The starting design was an 85-residue helical minibinder, modelled with its first and third helices lying against a bacterial DUF4180 domain-containing protein. All structures were computed, and every change in binding was a prediction that no measurement confirmed.

Target sequence: MTDQTRDIHGVRVLVFNAQGDKLVGERDANIFLSAIWEHEATLAVIPVSRLGDDFLDLRTRIAGEVIQKFVNYQVRLVILGDISAWTSTSKALRDFVYETNRGGSLWFVNDLPELDQKLSAAG

Starting binder sequence: DYFRRVAGFLEVQARRARGLPVDWGLLRRLRRRFYRLLARIARIQARRRRRRGPFTPEEEREYKQAIRQVLDAMYAMDAEVKAAE

Backbone model:
């Protein structure tokens, strides 16, 4: 029902509710950043259901701008859930997901156990 | 540790602003405001720690207000640097 804080391998994580305002663009990121900072979290888990329809369309540059804002505000970003609706029709997105999952600013995970595993390996 | 996170943000803004025609007076005023707000947050957190209990409703409102004011100051600085780019 509400956003949930968790401590996973020494990282304070805020898991956003699947229902709520959508992250459509850079301006909407402020709502998420406010919540993250108020909960003292450094990593945001945003369910796919909270993404605007064009978020994963790389041609719009929305994801890139949002990622940069989260980085500037000292917050790591995780997208939680099945994105096959977008990756099945875009090689560019598949390549992007592969590369960004190898970095530290943005991860795509299917579920929280996968996030747990990635945080364990990173630490 | 809000101090470390604000410091990281400020470092990013300093790199962005290098060589740009930013309003340095505004940036100085915002830096001063950051210090005041961080001190206020720290005092609220210290009171809670000494009491070993949850925030009272008034403390929680005060804490969230201070956090929002920090974020508003960050948005103002970000906007100033972006306008100069």
């Amino acid at each position: 029902m509400t956003d949930q804080t968790r401590d996973i391998h020494g990282v304070r994580v805020l898991v956003f509710n699947a229902q709520g305002d959508k992250l459509v663009g850079e301006r909407d990121a402020n709502i998420f950043l406010s919540a993250i900072w108020e909960h003292e979290a450094t990593l945001a888990v945003i369910p796919v259901s909270r993404l605007g329809d064009d978020f994963l369309d790389l041609r719009t540059r929305i994801a890139g701008e949002v990622i940069q804002k989260f980085v500037n505000y000292q917050v790591r970003l995780v997208i939680l859930g099945d994105i096959s609706a977008w990756t099945s029709t875009s090689k560019a997105l598949r390549d992007f997901v592969y590369e960004t999952n190898r970095g530290g600013s943005l991860w795509f995970v299917n579920d929280l156990p996968e996030l747990d595993q990635k945080l364990s390996a990173a630490g | 540790d809000y101090f470390r996170r604000v410091a990281g943000f400020l470092e990013v803004q300093a790199r962005r602003a290098r060589g740009l025609p930013v309003d340095w007076g505004l940036l100085r005023r915002l830096r001063r405001r950051f210090y005041r707000l961080l001190a206020r947050i720290a005092r609220i957190q210290a009171r809670r720690r000494r009491r070993r209990g949850p925030f009272t409703p008034e403390e929680e409102r005060e804490y969230k207000q201070a956090i929002r004011q920090v974020l508003d100051a960050m948005y103002a600085m970000d906007a100033e640097v972006k306008a100069a780019e």

From the binder's helix 1, Tyr2, Arg5 and Val6 gathered around target Trp37, Phe9 rested against target Tyr73, and the Gly8 backbone hydrogen-bonded to target Gln74. From helix 3, Ile67, Leu71 and Met74 also met Trp37, while Met74, Tyr75 and Asp78 met Tyr73. Toward the edges, binder Gln45 and Tyr63 hydrogen-bonded to target Glu40, and binder Lys82 formed a salt bridge with target Glu26. All substitutions below were made in the binder.

## Round 1: position 67

Carrying p.Ile67Arg, the binder formed a predicted interaction far stronger than that of the starting design. Ile67, in helix 3, had simply leaned on target Trp37 and Glu38. Arginine hydrogen-bonded to the backbone of both and lay along target Glu40, and its own backbone bonded to Trp37. Other contacts shifted too: binder Tyr75 gained a hydrogen bond to target Ser34, and binder Gln45 lost its bond to Glu40. The gain probably came from offering a hydrogen-bond donor to backbone carbonyls that isoleucine could not satisfy. This variant became the running best.

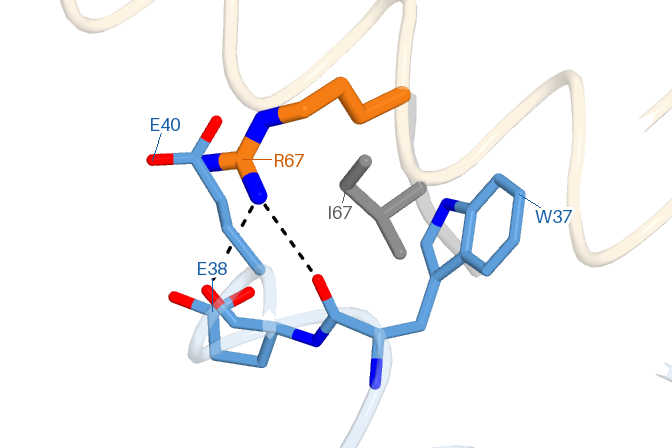
The p.Ile67Arg substitution beside target Trp37, Glu38 and Glu40, with the old side chain in gray, the new one in orange and target residues in blue. These views use one predicted model apiece and draw its polar contacts as dashes; the text follows the consensus of the predictions, so the two can differ.

## Round 2: position 9

With p.Phe9Gln, the binder's predicted affinity fell sharply. Phe9 had set its ring against target Tyr73 from helix 1, whereas the glutamine variant could not be placed reliably on the target. A flexible polar amide was presumably a poor replacement for a flat, nonpolar face. Phe9 was retained.

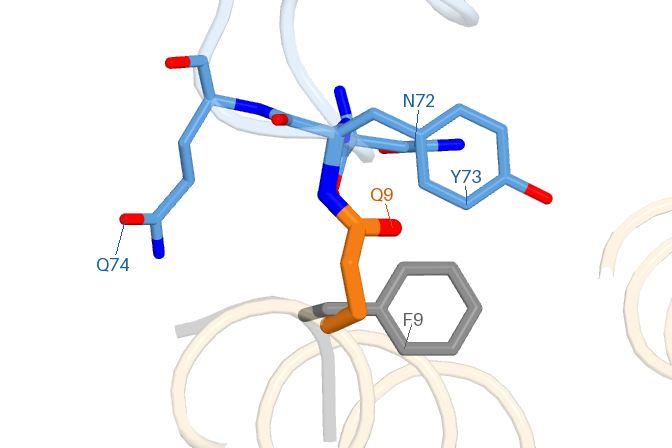
The p.Phe9Gln substitution with target Asn72, Tyr73 and Gln74.

## Round 3: position 9

The modelled effect of p.Phe9Met on binding was strongly detrimental. Methionine kept the contact with target Tyr73 and even reached target Trp37. Binder Arg5 gained a hydrogen bond to the Tyr73 backbone, while binder Tyr2 lost one to target Glu40. These contacts did not explain so large a loss, but the result suggested that the rigid aromatic shape of phenylalanine mattered beyond its hydrophobicity. The running best was unchanged.

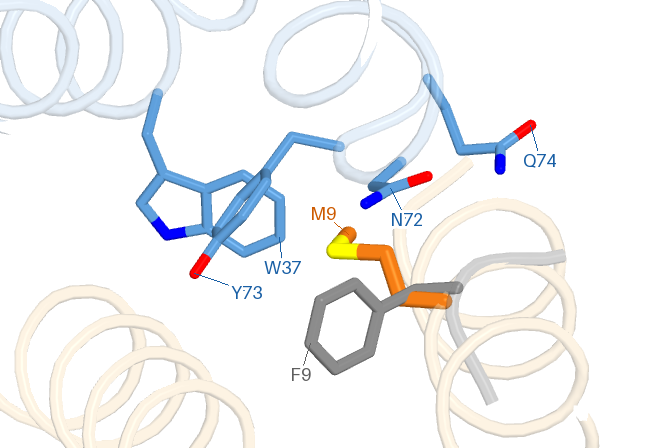
The p.Phe9Met substitution with target Trp37, Asn72, Tyr73 and Gln74.

## Round 4: positions 9, 74 and 78

Once p.Phe9Tyr, p.Met74Glu and p.Asp78Phe were introduced together, the binder was predicted to hold the target much more loosely. All three original residues had touched target Tyr73, with Met74 also meeting Trp37 and Asp78 supplying a hydrogen bond. No dependable binding arrangement emerged for the variant. Placing a charge between aromatic rings or removing that hydrogen bond could each have been costly, but the blame could not be divided. None of the three was kept.

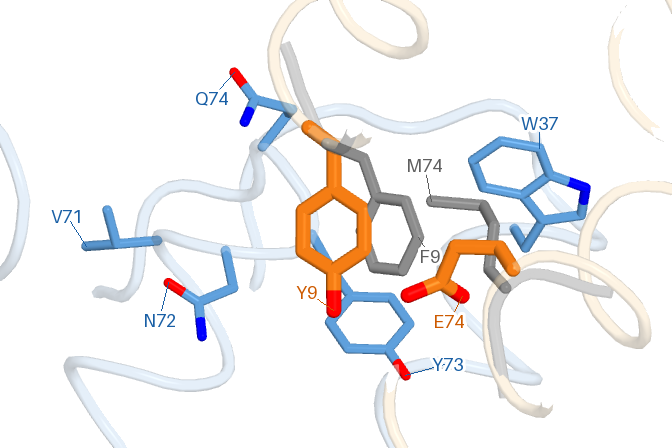
The p.Phe9Tyr and p.Met74Glu substitutions, overlaid on the earlier design's pose, near target Trp37, Asn72, Tyr73 and Gln74.

## Round 5: positions 1, 5 and 75

Placed together in the running best, p.Asp1Asn, p.Arg5Gln and p.Tyr75Phe appeared favorable to binding in the model. Position 1, at the binder's tip, had no lasting contact before or after. In helix 1, Arg5 had touched target Trp37 and Thr42 and bonded to the Ala41 backbone; Gln5 lay against Trp37 and Gln74 and bonded to the Tyr73 backbone instead. In helix 3, Phe75 gave up the tyrosine's hydrogen bonds to target Asn30 and Ser34, stayed against Asn30 and Tyr73, and added Leu33.

Elsewhere, binder Asp78 gained a salt bridge with target Lys69, while hydrogen bonds from binder Tyr2 to target Glu40 and from binder Arg67 to the target Glu38 backbone lapsed. Better nonpolar packing may have helped, though no single substitution could be credited. All three were carried forward.

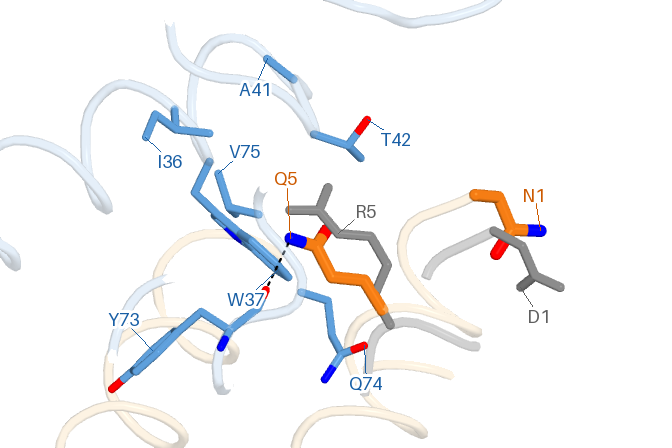
The p.Arg5Gln and p.Asp1Asn substitutions with target Trp37, Ala41, Thr42, Tyr73 and Gln74.

## Round 6: position 75

When p.Phe75Leu was made, the binder was expected to bind the target less well. Leucine still met target Asn30 and Tyr73 but no longer reached Leu33. Although nonpolar, it was apparently too small to span the patch that the ring had covered. Phe75 stayed.

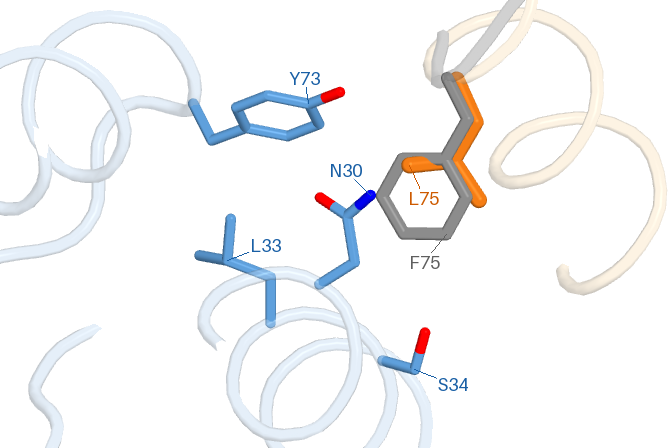
The p.Phe75Leu substitution with target Asn30, Leu33, Ser34 and Tyr73.

## Round 7: position 2

Carrying p.Tyr2Arg, the binder formed a computed interaction that roughly matched that of the running best. Near the start of helix 1, the tyrosine's contact with target Trp37 gave way to a salt bridge with target Glu40. The two kinds of contact seemed to be worth about the same at this edge of the site, and Tyr2 was left in place.

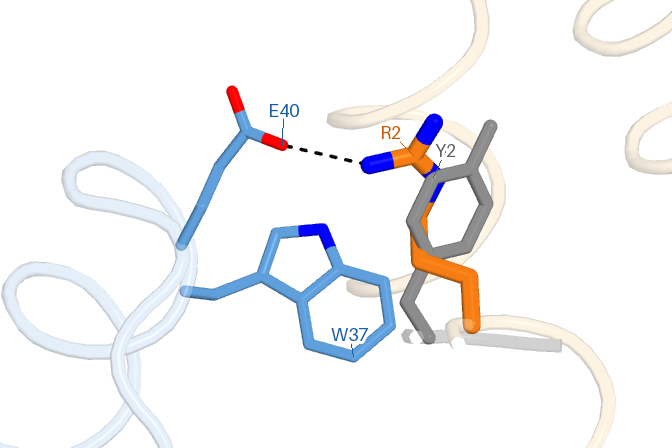
The p.Tyr2Arg substitution with target Trp37 and Glu40.

## Round 8: position 75

With p.Phe75Gln, predicted affinity dropped steeply. Where phenylalanine had sat firmly against target Asn30, Leu33 and Tyr73, glutamine only grazed Asn30, Ser34 and Tyr73. Polar neighbors evidently did not make this a good place for an amide, probably because it lacked the ring's broad nonpolar surface. The substitution was dropped.

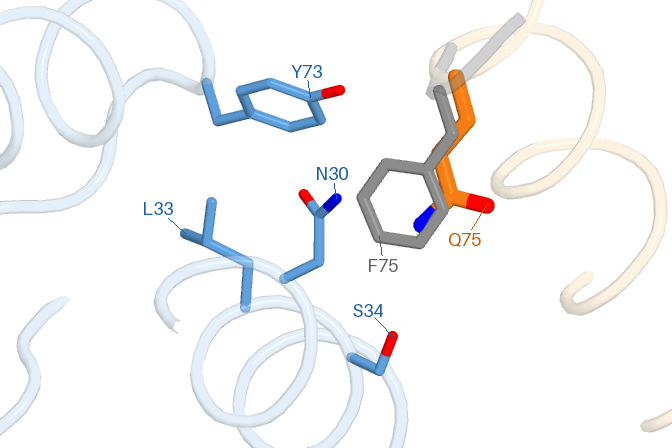
The p.Phe75Gln substitution with target Asn30, Leu33, Ser34 and Tyr73.

## Round 9: position 67

The predicted effect of p.Arg67Asn on binding was essentially neutral. By this stage Arg67 had a salt bridge with target Glu40 as well as its hydrogen bonds to Trp37. Asparagine lost the Glu40 contacts, but preserved the bonding to the Trp37 backbone and added a further hydrogen bond to that residue. This implied that hydrogen bonding at Trp37 mattered more than positive charge or length. The running best kept Arg67.

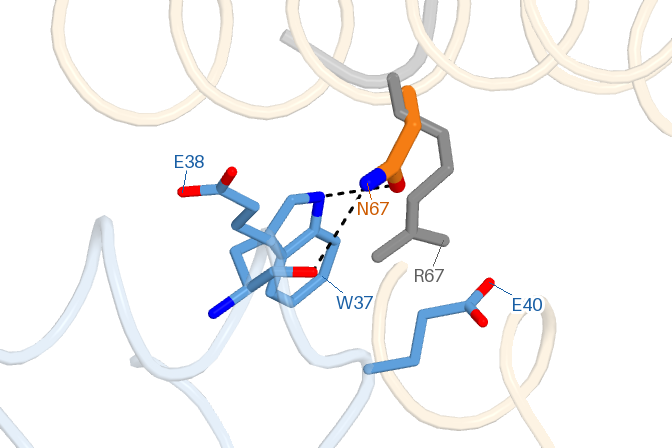
The p.Arg67Asn substitution with target Trp37, Glu38 and Glu40.

## Round 10: positions 9, 67 and 71

Once p.Phe9Met, p.Arg67Leu and p.Leu71Gly were combined, the binder's modelled hold on the target became far looser, and its position was uncertain. The variant lacked the ring against target Tyr73, the side chain that bonded to Trp37 and Glu40, and the leucine that covered Ser34 and Trp37. Glycine also tends to destabilize helices. Since p.Phe9Met alone had been very damaging, the cost of the other two could not be judged. The set was discarded.

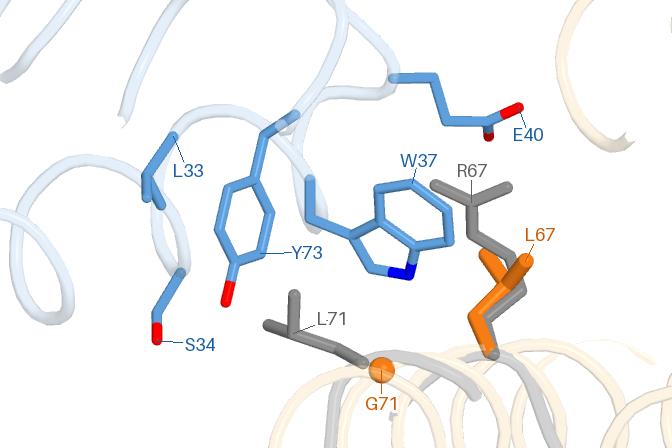
The p.Arg67Leu and p.Leu71Gly substitutions, overlaid on the earlier design's pose, near target Leu33, Ser34, Trp37, Glu40 and Tyr73.

## Round 11: position 16

Placed in the running best, p.Arg16Glu appeared unfavorable to binding in the model. Arg16, in helix 1, had only brushed target Asn72, whereas glutamate hydrogen-bonded to it. The contacts therefore did not account for the decline, and they showed that a new hydrogen bond need not bring a predicted gain. Arg16 remained.

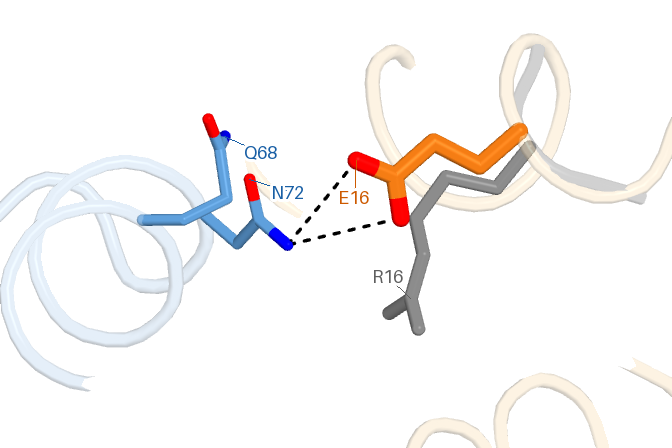
The p.Arg16Glu substitution with target Gln68 and Asn72.

## Round 12: position 74

When p.Met74Leu was made, the binder was predicted to bind worse. From helix 3, methionine had touched both target Trp37 and Tyr73. Leucine reached only Trp37, and the salt bridge between binder Asp78 and target Lys69 disappeared as well. The longer, unbranched methionine was probably better able to fit between the two rings, and it was kept.

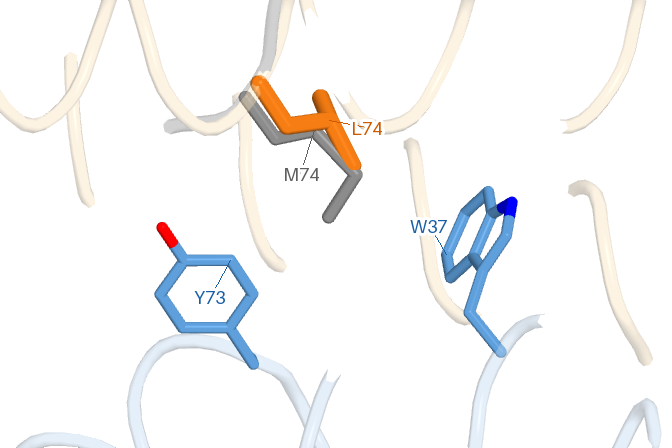
The p.Met74Leu substitution with target Trp37 and Tyr73.

## Round 13: position 75

Carrying p.Phe75Thr, the binder formed a predicted interaction much weaker than that of the running best. Threonine lost target Asn30 and Leu33 and scarcely reached Tyr73. Short, polar and poorly suited to helices, it extended the trend seen with leucine and glutamine: this position seemed to need both size and nonpolar surface. Phe75 was again retained.

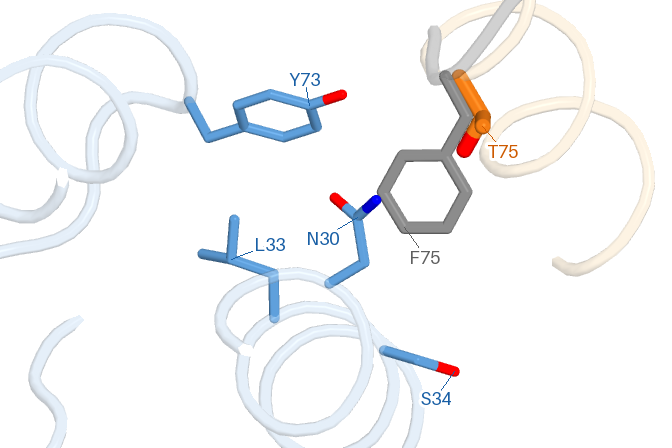
The p.Phe75Thr substitution with target Asn30, Leu33, Ser34 and Tyr73.

## Round 14: position 78

With p.Asp78Leu, computed affinity fell a long way. Asp78, late in helix 3, had lain against target Tyr73, hydrogen-bonded to it and paired with target Lys69. The leucine variant yielded no trustworthy pose. A hydrocarbon side chain could replace neither polar interaction, which likely explained the loss and may also have contributed with phenylalanine in round 4. Asp78 stayed.

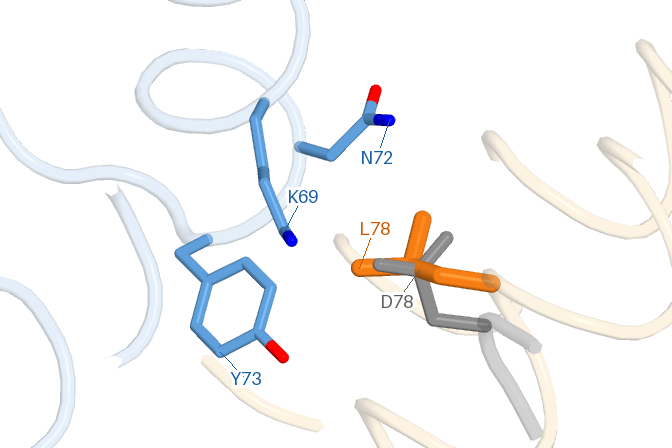
The p.Asp78Leu substitution with target Lys69, Asn72 and Tyr73.

## Round 15: position 9

The modelled effect of p.Phe9Glu on binding was severely detrimental. The ring's contact with target Tyr73 was removed, and the complex could no longer be modelled with confidence. Like glutamine and methionine, glutamate lacked an aromatic face, and burying its charge would presumably have added a penalty. The running best stood.

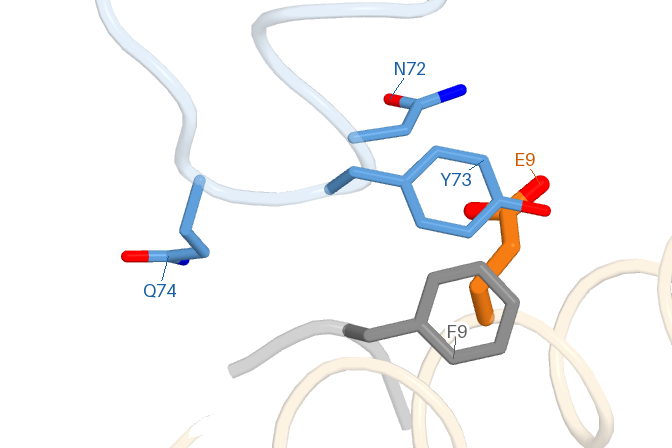
The p.Phe9Glu substitution with target Asn72, Tyr73 and Gln74.

## Round 16: position 82

Once p.Lys82His was introduced, the binder was expected to bind about as before. Lys82, near the end of helix 3, had formed a salt bridge with target Glu26, and histidine made no consistent contact. That peripheral ion pair apparently contributed little, as is common where water competes for both charges. Lys82 was left as it was.

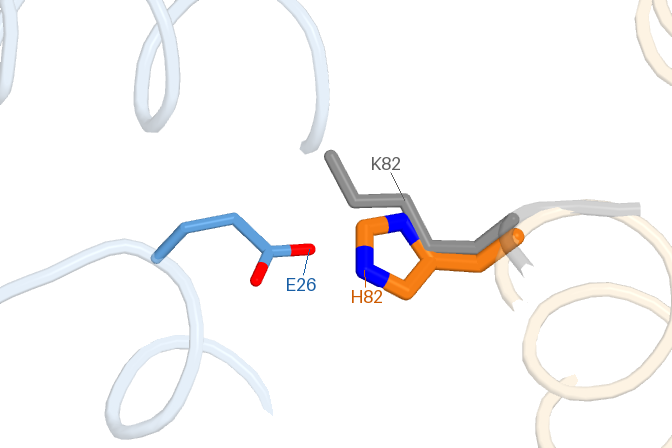
The p.Lys82His substitution with target Glu26.

## Round 17: position 34

Placed in the running best, p.Phe34Ile appeared favorable to binding in the model. Neither side chain at this helix 2 position maintained contact with the target. Elsewhere, binder Gln5 moved its hydrogen bond from the backbone of target Tyr73 to that of Gln74, while the binder's Arg67 backbone and Val70 lost contacts with target Trp37. These shifts did not explain the gain, although a subtle repacking of the binder's helices was one possibility. The variant became the running best.

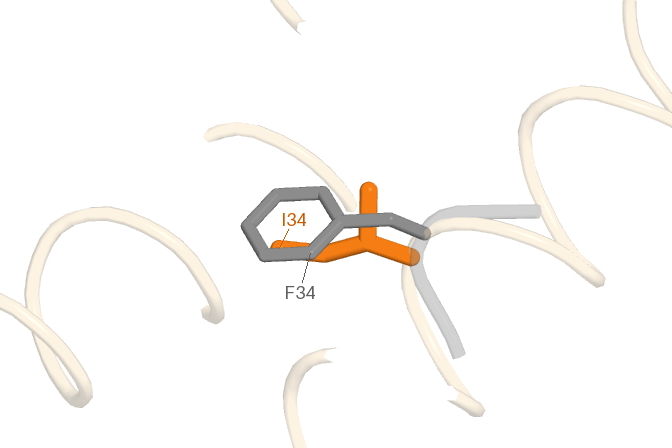
The p.Phe34Ile substitution, with no target residue near enough to be drawn.

## Round 18: positions 5, 45 and 71

When p.Gln5Arg, p.Gln45Tyr and p.Leu71Phe were made together, the binder was predicted to bind about equally well. Arg5 kept the glutamine's contacts with target Trp37 and Gln74 and added Thr42 and the Ala41 backbone. Position 45, in helix 2, had no persistent target contact either way. Phe71 extended the leucine's coverage of target Ser34 and Trp37 to Leu33 and Tyr73, but binder Phe75 lost those same residues. One ring may merely have displaced the other, though the individual effects were not separated. The set was not adopted.

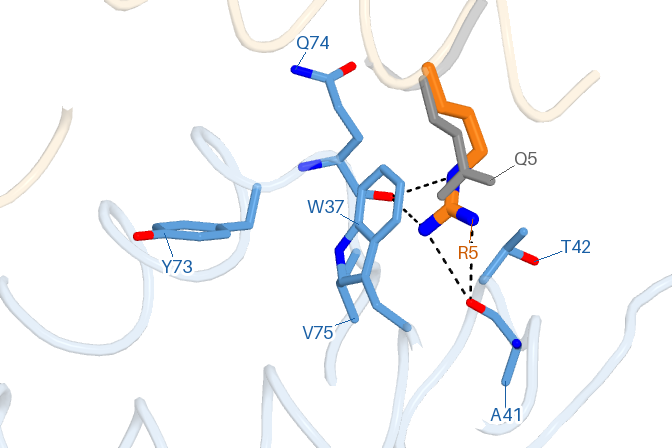
The p.Gln5Arg substitution with target Trp37, Ala41, Thr42, Tyr73 and Gln74.

## The final design and the target's preferences

The best design overall came from round 17 and carried p.Asp1Asn, p.Arg5Gln, p.Phe34Ile, p.Ile67Arg and p.Tyr75Phe. Its interface was modelled with confidence, and its predicted binding was far stronger than at the start.

Final binder sequence: NYFRQVAGFLEVQARRARGLPVDWGLLRRLRRRIYRLLARIARIQARRRRRRGPFTPEEEREYKQARRQVLDAMFAMDAEVKAAE

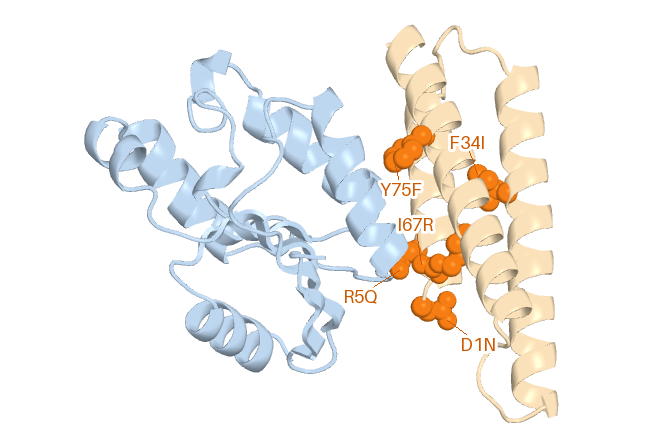
The whole final complex, with the target in pale blue, the binder in pale orange and side chains that differ from the start as orange spheres.

The predictions favored a binder that enclosed target Trp37 and Tyr73 with well-fitted nonpolar side chains. On the binder, that meant phenylalanine at position 9 against Tyr73, methionine at 74 touching both rings, and a large aromatic at 75 spanning Asn30, Leu33 and Tyr73. Leu71 also covered Trp37, though it was never varied alone. Around this core, the predictions favored a hydrogen-bond donor at binder position 67, arginine or asparagine, for the Trp37 backbone, and aspartate at 78 for target Tyr73 and Lys69.

Binder positions 2 and 82 tolerated the changes tried, and isoleucine at 34 was preferred despite lying away from the target. The choices to avoid, by these predictions, were nonaromatic residues at 9, smaller or polar nonaromatic ones at 75, leucine at 74 or 78, and glutamate at 16.